Minibinder variants against KdpE

The target is the transcriptional regulatory protein KdpE: MSLVLIIEDEAQLARAMQINLRAHGYQAITAGFGADGLKLAAQHPVDIVVVDLGLPDMDGVDVIRGIRGWSSVPIIVLSARHASEDKVDALDAGADDYVTKPFGLDELLARLRAASRRSPGQRETPTVETADFVVDLAARKVVRDGQEVRLTPTEWNILELLVRNAGKLVSQHQLLTQVWGQAYAKETQYLRVYLAQLRRKLEQDPSKPRHLHTEAGMGYRFDP

The starting binder is: ELRVGPPTISEREFFRRLREILRKYKKSGDAERTFREIKELGAKIGVLVDEGVIRYFRLLVKRMNYEDFAEVVIAFFKQRLAQ

In silico complex, binder last:
Amino acid sequence: MSLVLIIEDEAQLARAMQINLRAHGYQAITAGFGADGLKLAAQHPVDIVVVDLGLPDMDGVDVIRGIRGWSSVPIIVLSARHASEDKVDALDAGADDYVTKPFGLDELLARLRAASRRSPGQRETPTVETADFVVDLAARKVVRDGQEVRLTPTEWNILELLVRNAGKLVSQHQLLTQVWGQAYAKETQYLRVYLAQLRRKLEQDPSKPRHLHTEAGMGYRFDP
Amino acid sequence: ELRVGPPTISEREFFRRLREILRKYKKSGDAERTFREIKELGAKIGVLVDEGVIRYFRLLVKRMNYEDFAEVVIAFFKQRLAQ
């Protein structure tokens, strides 16, 4: 039974989300302020965070960054902000999905189900070693210089797909649809954000990658 | 990192020392020294406090009062040790 933390200052909306999520088999707790949300995230074993960017005490992007300092929990952003800059900022901070207000509760539920879904680990899949890092597909871990590298669920899913197709081009369309679903098939900016984050975490020089290559206009390729 | 070695102090001793560090912070106001002391103490119980965790703690001291900050730090470690 998954515990959802809802960080939303509009009490009526927070209550409606809480009631609806509980009716659909989730546990749900709410916070009206970013500081309270950060406190609850540390105090409870939260499985998914839903966070509004427009909080009264801090920017919701700072809440995302705070949680990402220590957790890879799925984070879904709610926002009235429609500008693509705001979407990119939230994803760059470590969010996994972005939902624009107004939204239907059925839409939120669908995104919660997607966020709860993990790619099944391929059994018997060996570790994949590079000169710079090691990917353990069975354990869903990446190790660099003997240290685990924390990846968000979305970062992991992208890396896993590329690593399972080592040496082969994986198209933008394939990455988008397999990681986020068919409705996202045109959201190429998502890939640019996450590939930049993966390179920063895994490459010795992110501006000159040795393993995570872009094939301009086509997609991406992992070379071990 | 994943491992910082086996624990060298008990949980009871860890939280006793953690509360001492937090009380000293309340008097001194020296957040950066406090983060370093928490990191060093965490290593003794096998809990990594890396730069991401320190950024989180830094956000907390800016955004909440001492009592709430102390509670969150204690809860952070309780959660990590409950595994």

All structures and binding outcomes described here come from computation, and none has been measured.

The first design puts phenylalanine in place of Tyr56, in helix 3 of the binder. The tyrosine lies against target Leu38, Gly66 and Trp70 and forms a hydrogen bond to the backbone of Leu38. The mutation is predicted to stabilize the complex, and it is carried forward. Phenylalanine gives up the hydrogen bond but touches the same residues. The ring probably does the useful work, while the hydroxyl may cost more to strip of water than its bond repays.

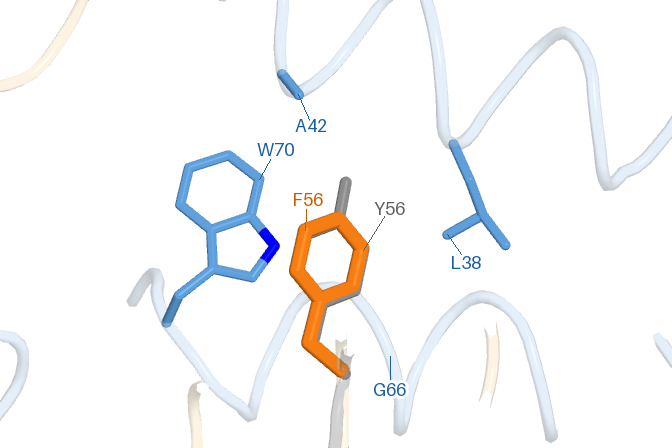
Phenylalanine (orange) in place of Tyr56 (gray), with the old binder overlaid on the new pose and target Leu38, Ala42, Gly66 and Trp70 in blue. Dashes in these pictures mark polar contacts in a single prediction; the description keeps to bonds found in a majority of the models.

The next design has asparagine in place of Ala75, a helix 4 residue that rests against target Gln43. Predicted binding is sharply down from the best design so far, so alanine stays. The variant cannot be placed reliably on the target, which leaves its contacts unknown. There may be too little room here for a larger, polar side chain, and asparagine is also a poorer helix former than alanine.

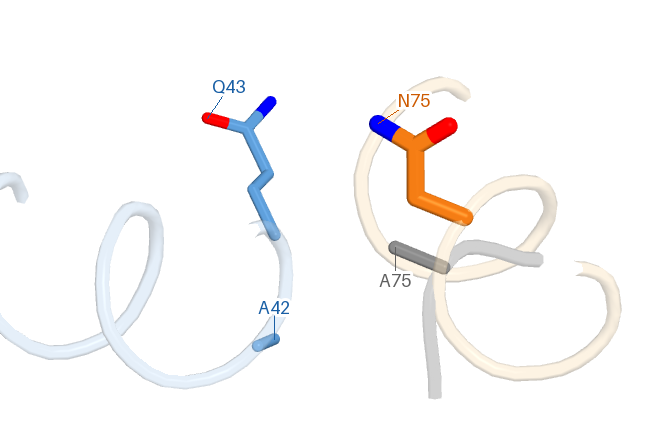
Asparagine in place of Ala75, with target Ala42 and Gln43.

Serine in place of Gly52 changes a helix 3 position that only grazes target Gly69 and Trp70. When it is introduced into the best design so far, modelled binding declines steeply, and glycine is kept. No dependable bound arrangement emerges. A plausible reading is that the binder's helix passes so close to the target here that even a small side chain gets in the way.

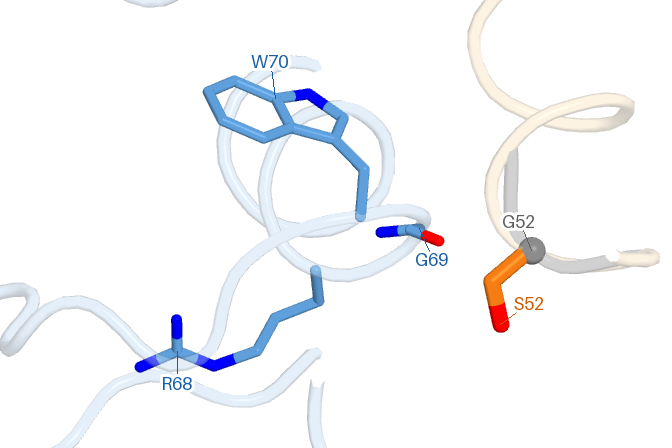
Serine in place of Gly52, overlaid on the earlier design's pose, with target Arg68, Gly69 and Trp70.

Another design puts leucine in place of Phe56, whose ring contacts target Leu38, Gly66 and Trp70. The change severely impairs predicted binding and is dropped. The prediction does not settle on a pose for this variant. Since leucine is also hydrophobic, the position seems to need more than a nonpolar side chain, most likely the broad, flat face of an aromatic ring.

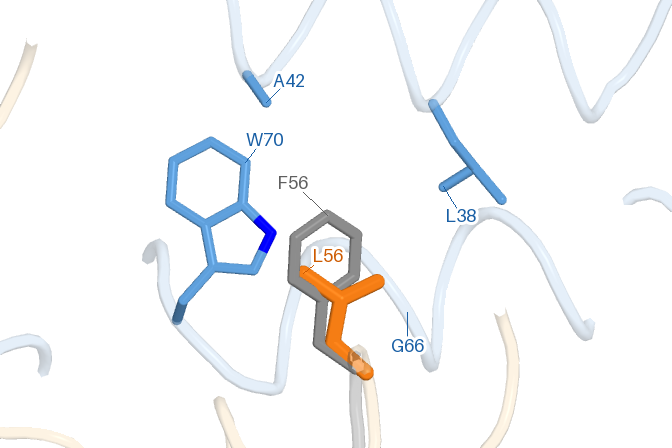
Leucine in place of Phe56, overlaid on the earlier design's pose, with target Leu38, Ala42, Gly66 and Trp70.

One residue earlier in helix 3, phenylalanine goes in place of Arg55, which has no consistent contact with the target. The mutation is predicted to enhance affinity greatly, and it joins Phe56 in the best design so far. The new ring lies against target Arg65 and Gly66. Elsewhere, binder Leu2 now touches target Gln147, binder Leu59 reaches target Met58, and binder Asp50 regains the salt bridge to target Arg150 seen in the starting design. Glycine leaves the backbone of a helix exposed and arginine has a long aliphatic stem, so the ring probably covers a surface that suits it and steadies the neighboring contacts. Removing a positive charge near target Arg65 may also help.

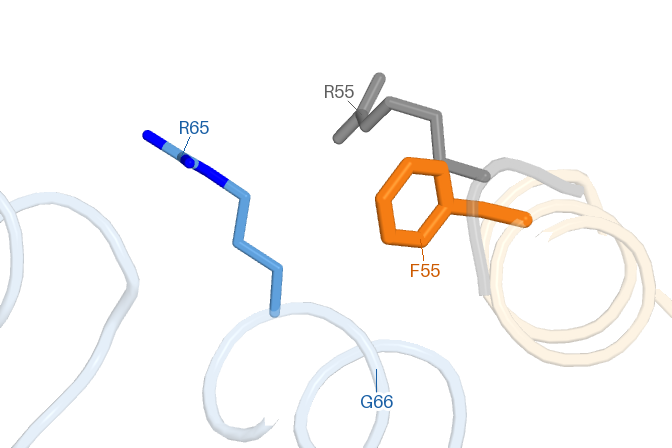
Phenylalanine in place of Arg55, with target Arg65 and Gly66.

Methionine in place of Arg63 alters the end of helix 3, where the arginine leans on target Met58. The binder is expected to bind about as before, and the mutation is not adopted. Methionine touches target Asp57 and Met58, while binder Leu2 loses its contact with target Gln147. This suggests that the positive charge is dispensable and that a long, flexible chain serves about equally well.

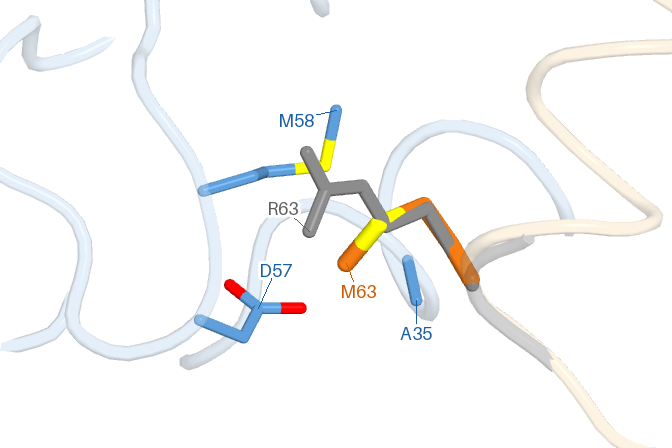
Methionine in place of Arg63, with the old binder overlaid on the new pose beside target Ala35, Asp57 and Met58.

The following design has isoleucine in place of Arg63, again replacing the side chain that meets target Met58. In the model this destabilizes the complex, so arginine remains. Isoleucine keeps the contact with target Met58 and adds one with target Ala35, so the contacts alone do not explain the decline. A short side chain that branches next to the backbone may fit this helix end less comfortably than arginine or methionine does.

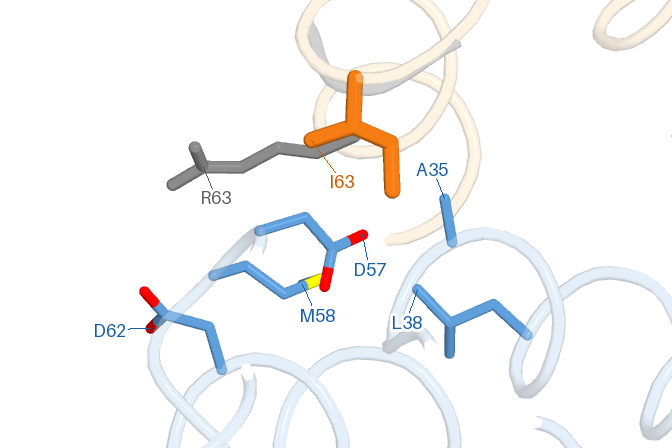
Isoleucine in place of Arg63, with target Ala35, Leu38, Asp57, Met58 and Asp62.

Leucine in place of Phe56 comes up again, now in a binder that carries Phe55. The ring being replaced still sits against target Leu38, Gly66 and Trp70. Computed binding is far down, and Phe56 is retained. Once more there is no trustworthy pose to inspect. The neighboring phenylalanine apparently cannot make up for the loss of the ring at position 56.

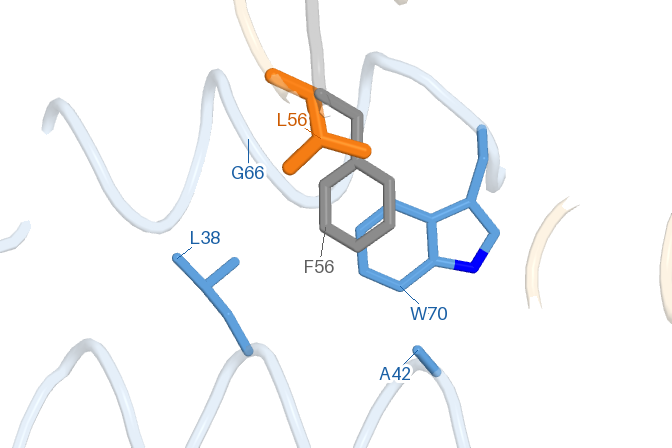
Leucine in place of Phe56, with target Leu38, Ala42, Gly66 and Trp70.

Next is asparagine in place of Gly52, which in the best design so far lightly brushes target Gly69 and Arg150. With this mutation, predicted binding declines sharply, and it is set aside. The model finds no convincing placement for the binder. Serine and asparagine fare alike, which points to a lack of space at this position, although both are polar and a cost of burying them cannot be excluded.

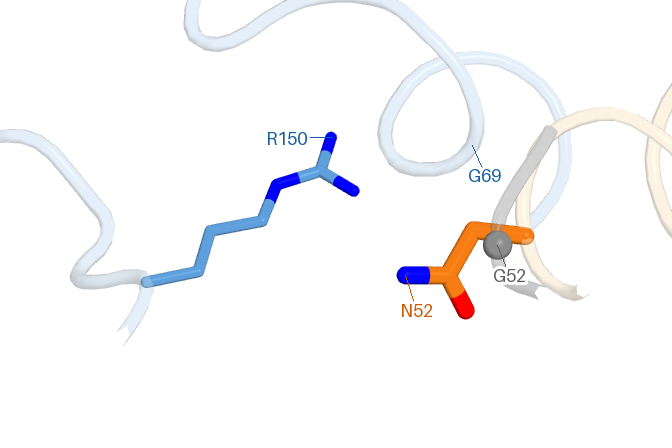
Asparagine in place of Gly52, with target Gly69 and Arg150.

In the binder's N-terminal loop, phenylalanine goes in place of Leu2, which contacts target Gln147 and Glu148. The change does not appreciably alter modelled binding, and leucine stays. The ring lies against target Arg150 instead. It seems to trade one peripheral contact for another of similar worth, as might be expected near a chain end that is probably mobile.

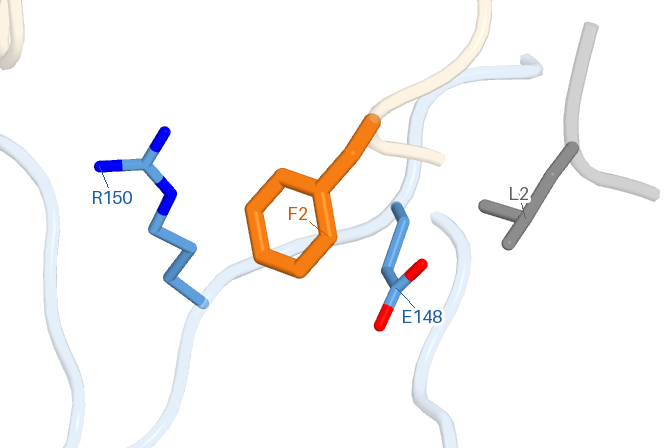
Phenylalanine in place of Leu2, with the old binder overlaid on the new pose beside target Glu148 and Arg150.

Valine in place of Leu59 changes a helix 3 side chain that touches target Leu38 and Met58. The mutation is predicted to reduce affinity greatly and is not carried forward. The resulting pose is too uncertain to give contacts. Valine is shorter and may fail to reach these hydrophobic target residues, and its branching near the backbone is also less favorable in a helix.

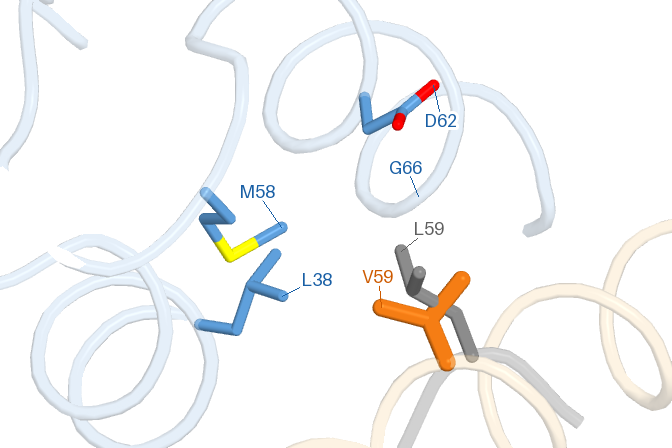
Valine in place of Leu59, with target Leu38, Met58, Asp62 and Gly66.

Another helix 3 design has phenylalanine in place of Val53. The valine rests on target Trp70, and its backbone forms a hydrogen bond with the backbone of target Gly69. The binder is now expected to bind much less readily, so valine is kept. No reliable model of the complex results. A bond between backbones requires the chains to come close, and a bulky ring may hold them apart.

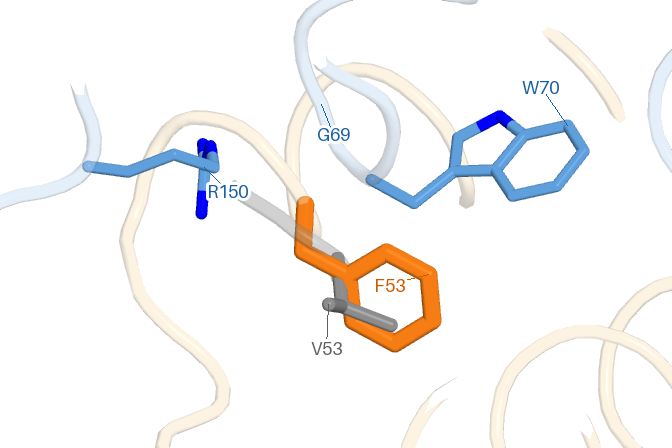
Phenylalanine in place of Val53, with target Gly69, Trp70 and Arg150.

In helix 4, isoleucine goes in place of Gln79, which forms hydrogen bonds to the backbone of target Ala42 and His44. The predicted stability of the complex is essentially unchanged, and glutamine remains. Isoleucine nestles against target Gln43 and His44. Binder Phe56 gains a contact with target Ala42 and binder Arg80 one with target Trp70, while binder Leu2 leaves target Gln147. The added packing may roughly offset the lost hydrogen bonds.

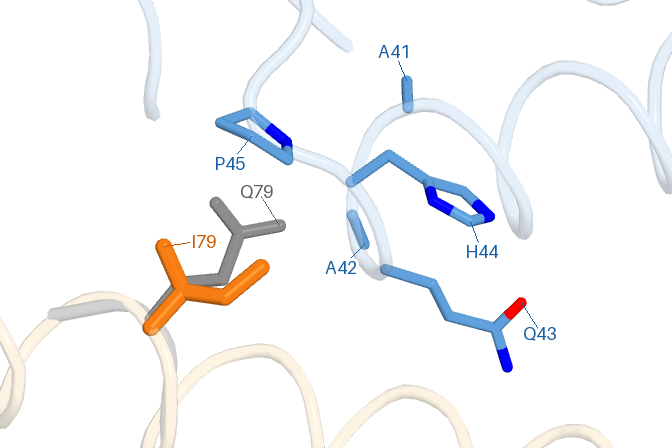
Isoleucine in place of Gln79, with the old binder overlaid on the new pose beside target Ala42, Gln43, His44 and Pro45.

Glutamate in place of Asp50 lengthens a binder loop residue that forms a salt bridge with target Arg150. Predicted binding is down, and aspartate stays. Glutamate makes no lasting contact with the target. Binder Phe56 picks up target Ala42, and binder Leu2 loses target Gln147. Because the charge is the same, the salt bridge probably depends on geometry, with the shorter side chain holding its carboxylate where the arginine can meet it.

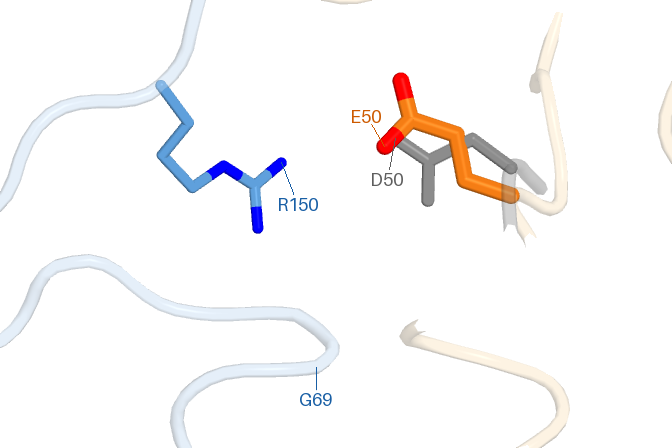
Glutamate in place of Asp50, with target Gly69 and Arg150.

The next design puts threonine in place of Val72, a helix 4 residue lying against target Lys39. Modelled binding improves, and Thr72 is carried forward with Phe55 and Phe56. Threonine keeps the contact with target Lys39, binder Met64 and Glu71 also close in on that lysine, and binder Phe56 reaches target Ala42. In exchange, binder Leu2 parts from target Gln147, binder Val53 parts from target Trp70, and binder Gln79 loses its hydrogen bond to the backbone of target His44. Threonine has nearly the shape of valine, and its hydroxyl may be better suited to the charged surroundings of the lysine.

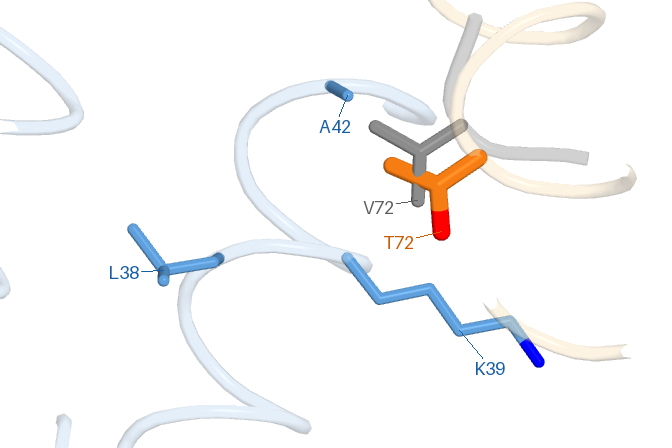
Threonine in place of Val72, with target Leu38, Lys39 and Ala42.

Methionine in place of Phe56 replaces a ring that now touches target Leu38, Ala42, Gly66 and Trp70. The mutation is predicted to destabilize the complex severely and is dropped. The binder shifts on the target, and methionine retains only target Gly66 and Trp70. Binder Leu59 loses target Leu38 and Met58, and binder Glu71 no longer lies against target Lys39. New contacts from binder Ala75 to target Ala42 and from binder Gln79 to the backbone of target His44 do not compensate. Taken with the leucine designs, this suggests that a rigid aromatic ring here seats the rest of the interface.

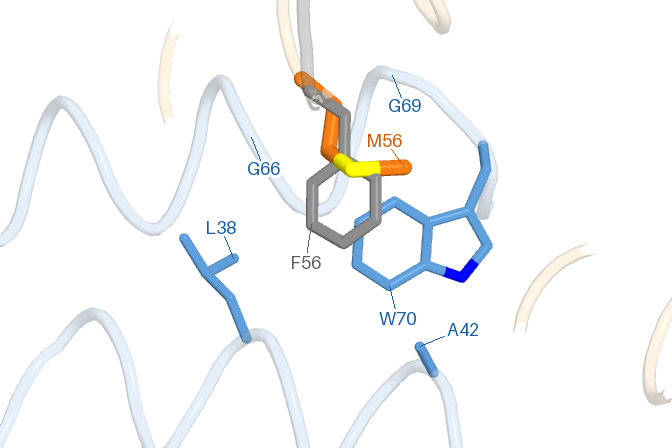
Methionine in place of Phe56, with target Leu38, Ala42, Gly66, Gly69 and Trp70.

Histidine goes in place of Gln79, which in the best design so far touches target Gln43 and His44 and forms a hydrogen bond to the backbone of Gln43. Computed binding is down, so glutamine is kept. Histidine contacts only target His44, and binder Phe56 loses target Ala42. Like isoleucine, it gives up hydrogen bonding to the target backbone, but it appears to bring no extra packing in return.

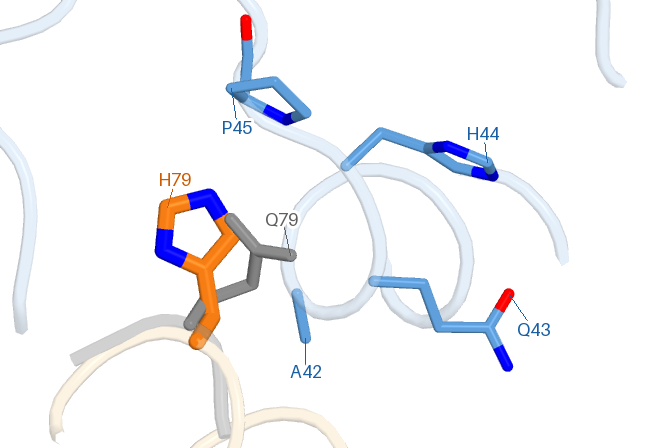
Histidine in place of Gln79, with target Ala42, Gln43, His44 and Pro45.

The best design overall has phenylalanine in place of Arg55, phenylalanine in place of Tyr56 and threonine in place of Val72. It is predicted to bind far better than the starting binder, and its interface is modelled with confidence.

Its sequence is: ELRVGPPTISEREFFRRLREILRKYKKSGDAERTFREIKELGAKIGVLVDEGVIFFFRLLVKRMNYEDFAETVIAFFKQRLAQ

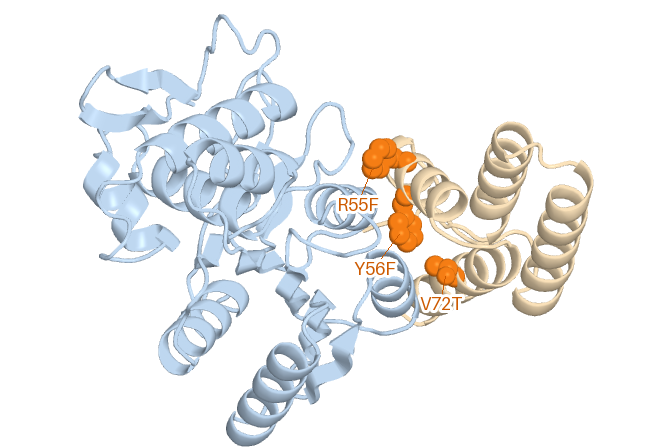
The whole final complex, with the target in pale blue, the binder in pale orange and the side chains that differ from the start as orange spheres.

Against this site on KdpE, the predictions favor a hydrophobic face on binder helix 3. Phe56 is at its center, spanning target Leu38, Ala42, Gly66 and Trp70, while Phe55 covers target Arg65 and Gly66. Position 59 appears to need the reach of leucine to meet target Leu38, Met58 and Asp62. Where the binder's backbone approaches target Gly69, the models prefer glycine at 52 and a compact valine at 53, with aspartate at 50 to pair with target Arg150. Position 63 accepts a long, flexible side chain, arginine or methionine, against target Met58.

On helix 4, the predictions favor a more polar surface. Binder Thr72 sits against target Lys39, which also forms salt bridges with binder Asp68 and Glu71, although neither acid is varied here. A small alanine suits position 75 beside target Gln43, and glutamine or isoleucine serves at 79. Outside the helices, binder position 2 tolerates either leucine or phenylalanine.

The changes most worth avoiding, by predicted binding, are leucine or methionine at binder position 56, a shortened side chain at 59, and the larger side chains tried at 52, 53 and 75. Glutamate at 50, isoleucine at 63 and histidine at 79 carry smaller but clear predicted costs.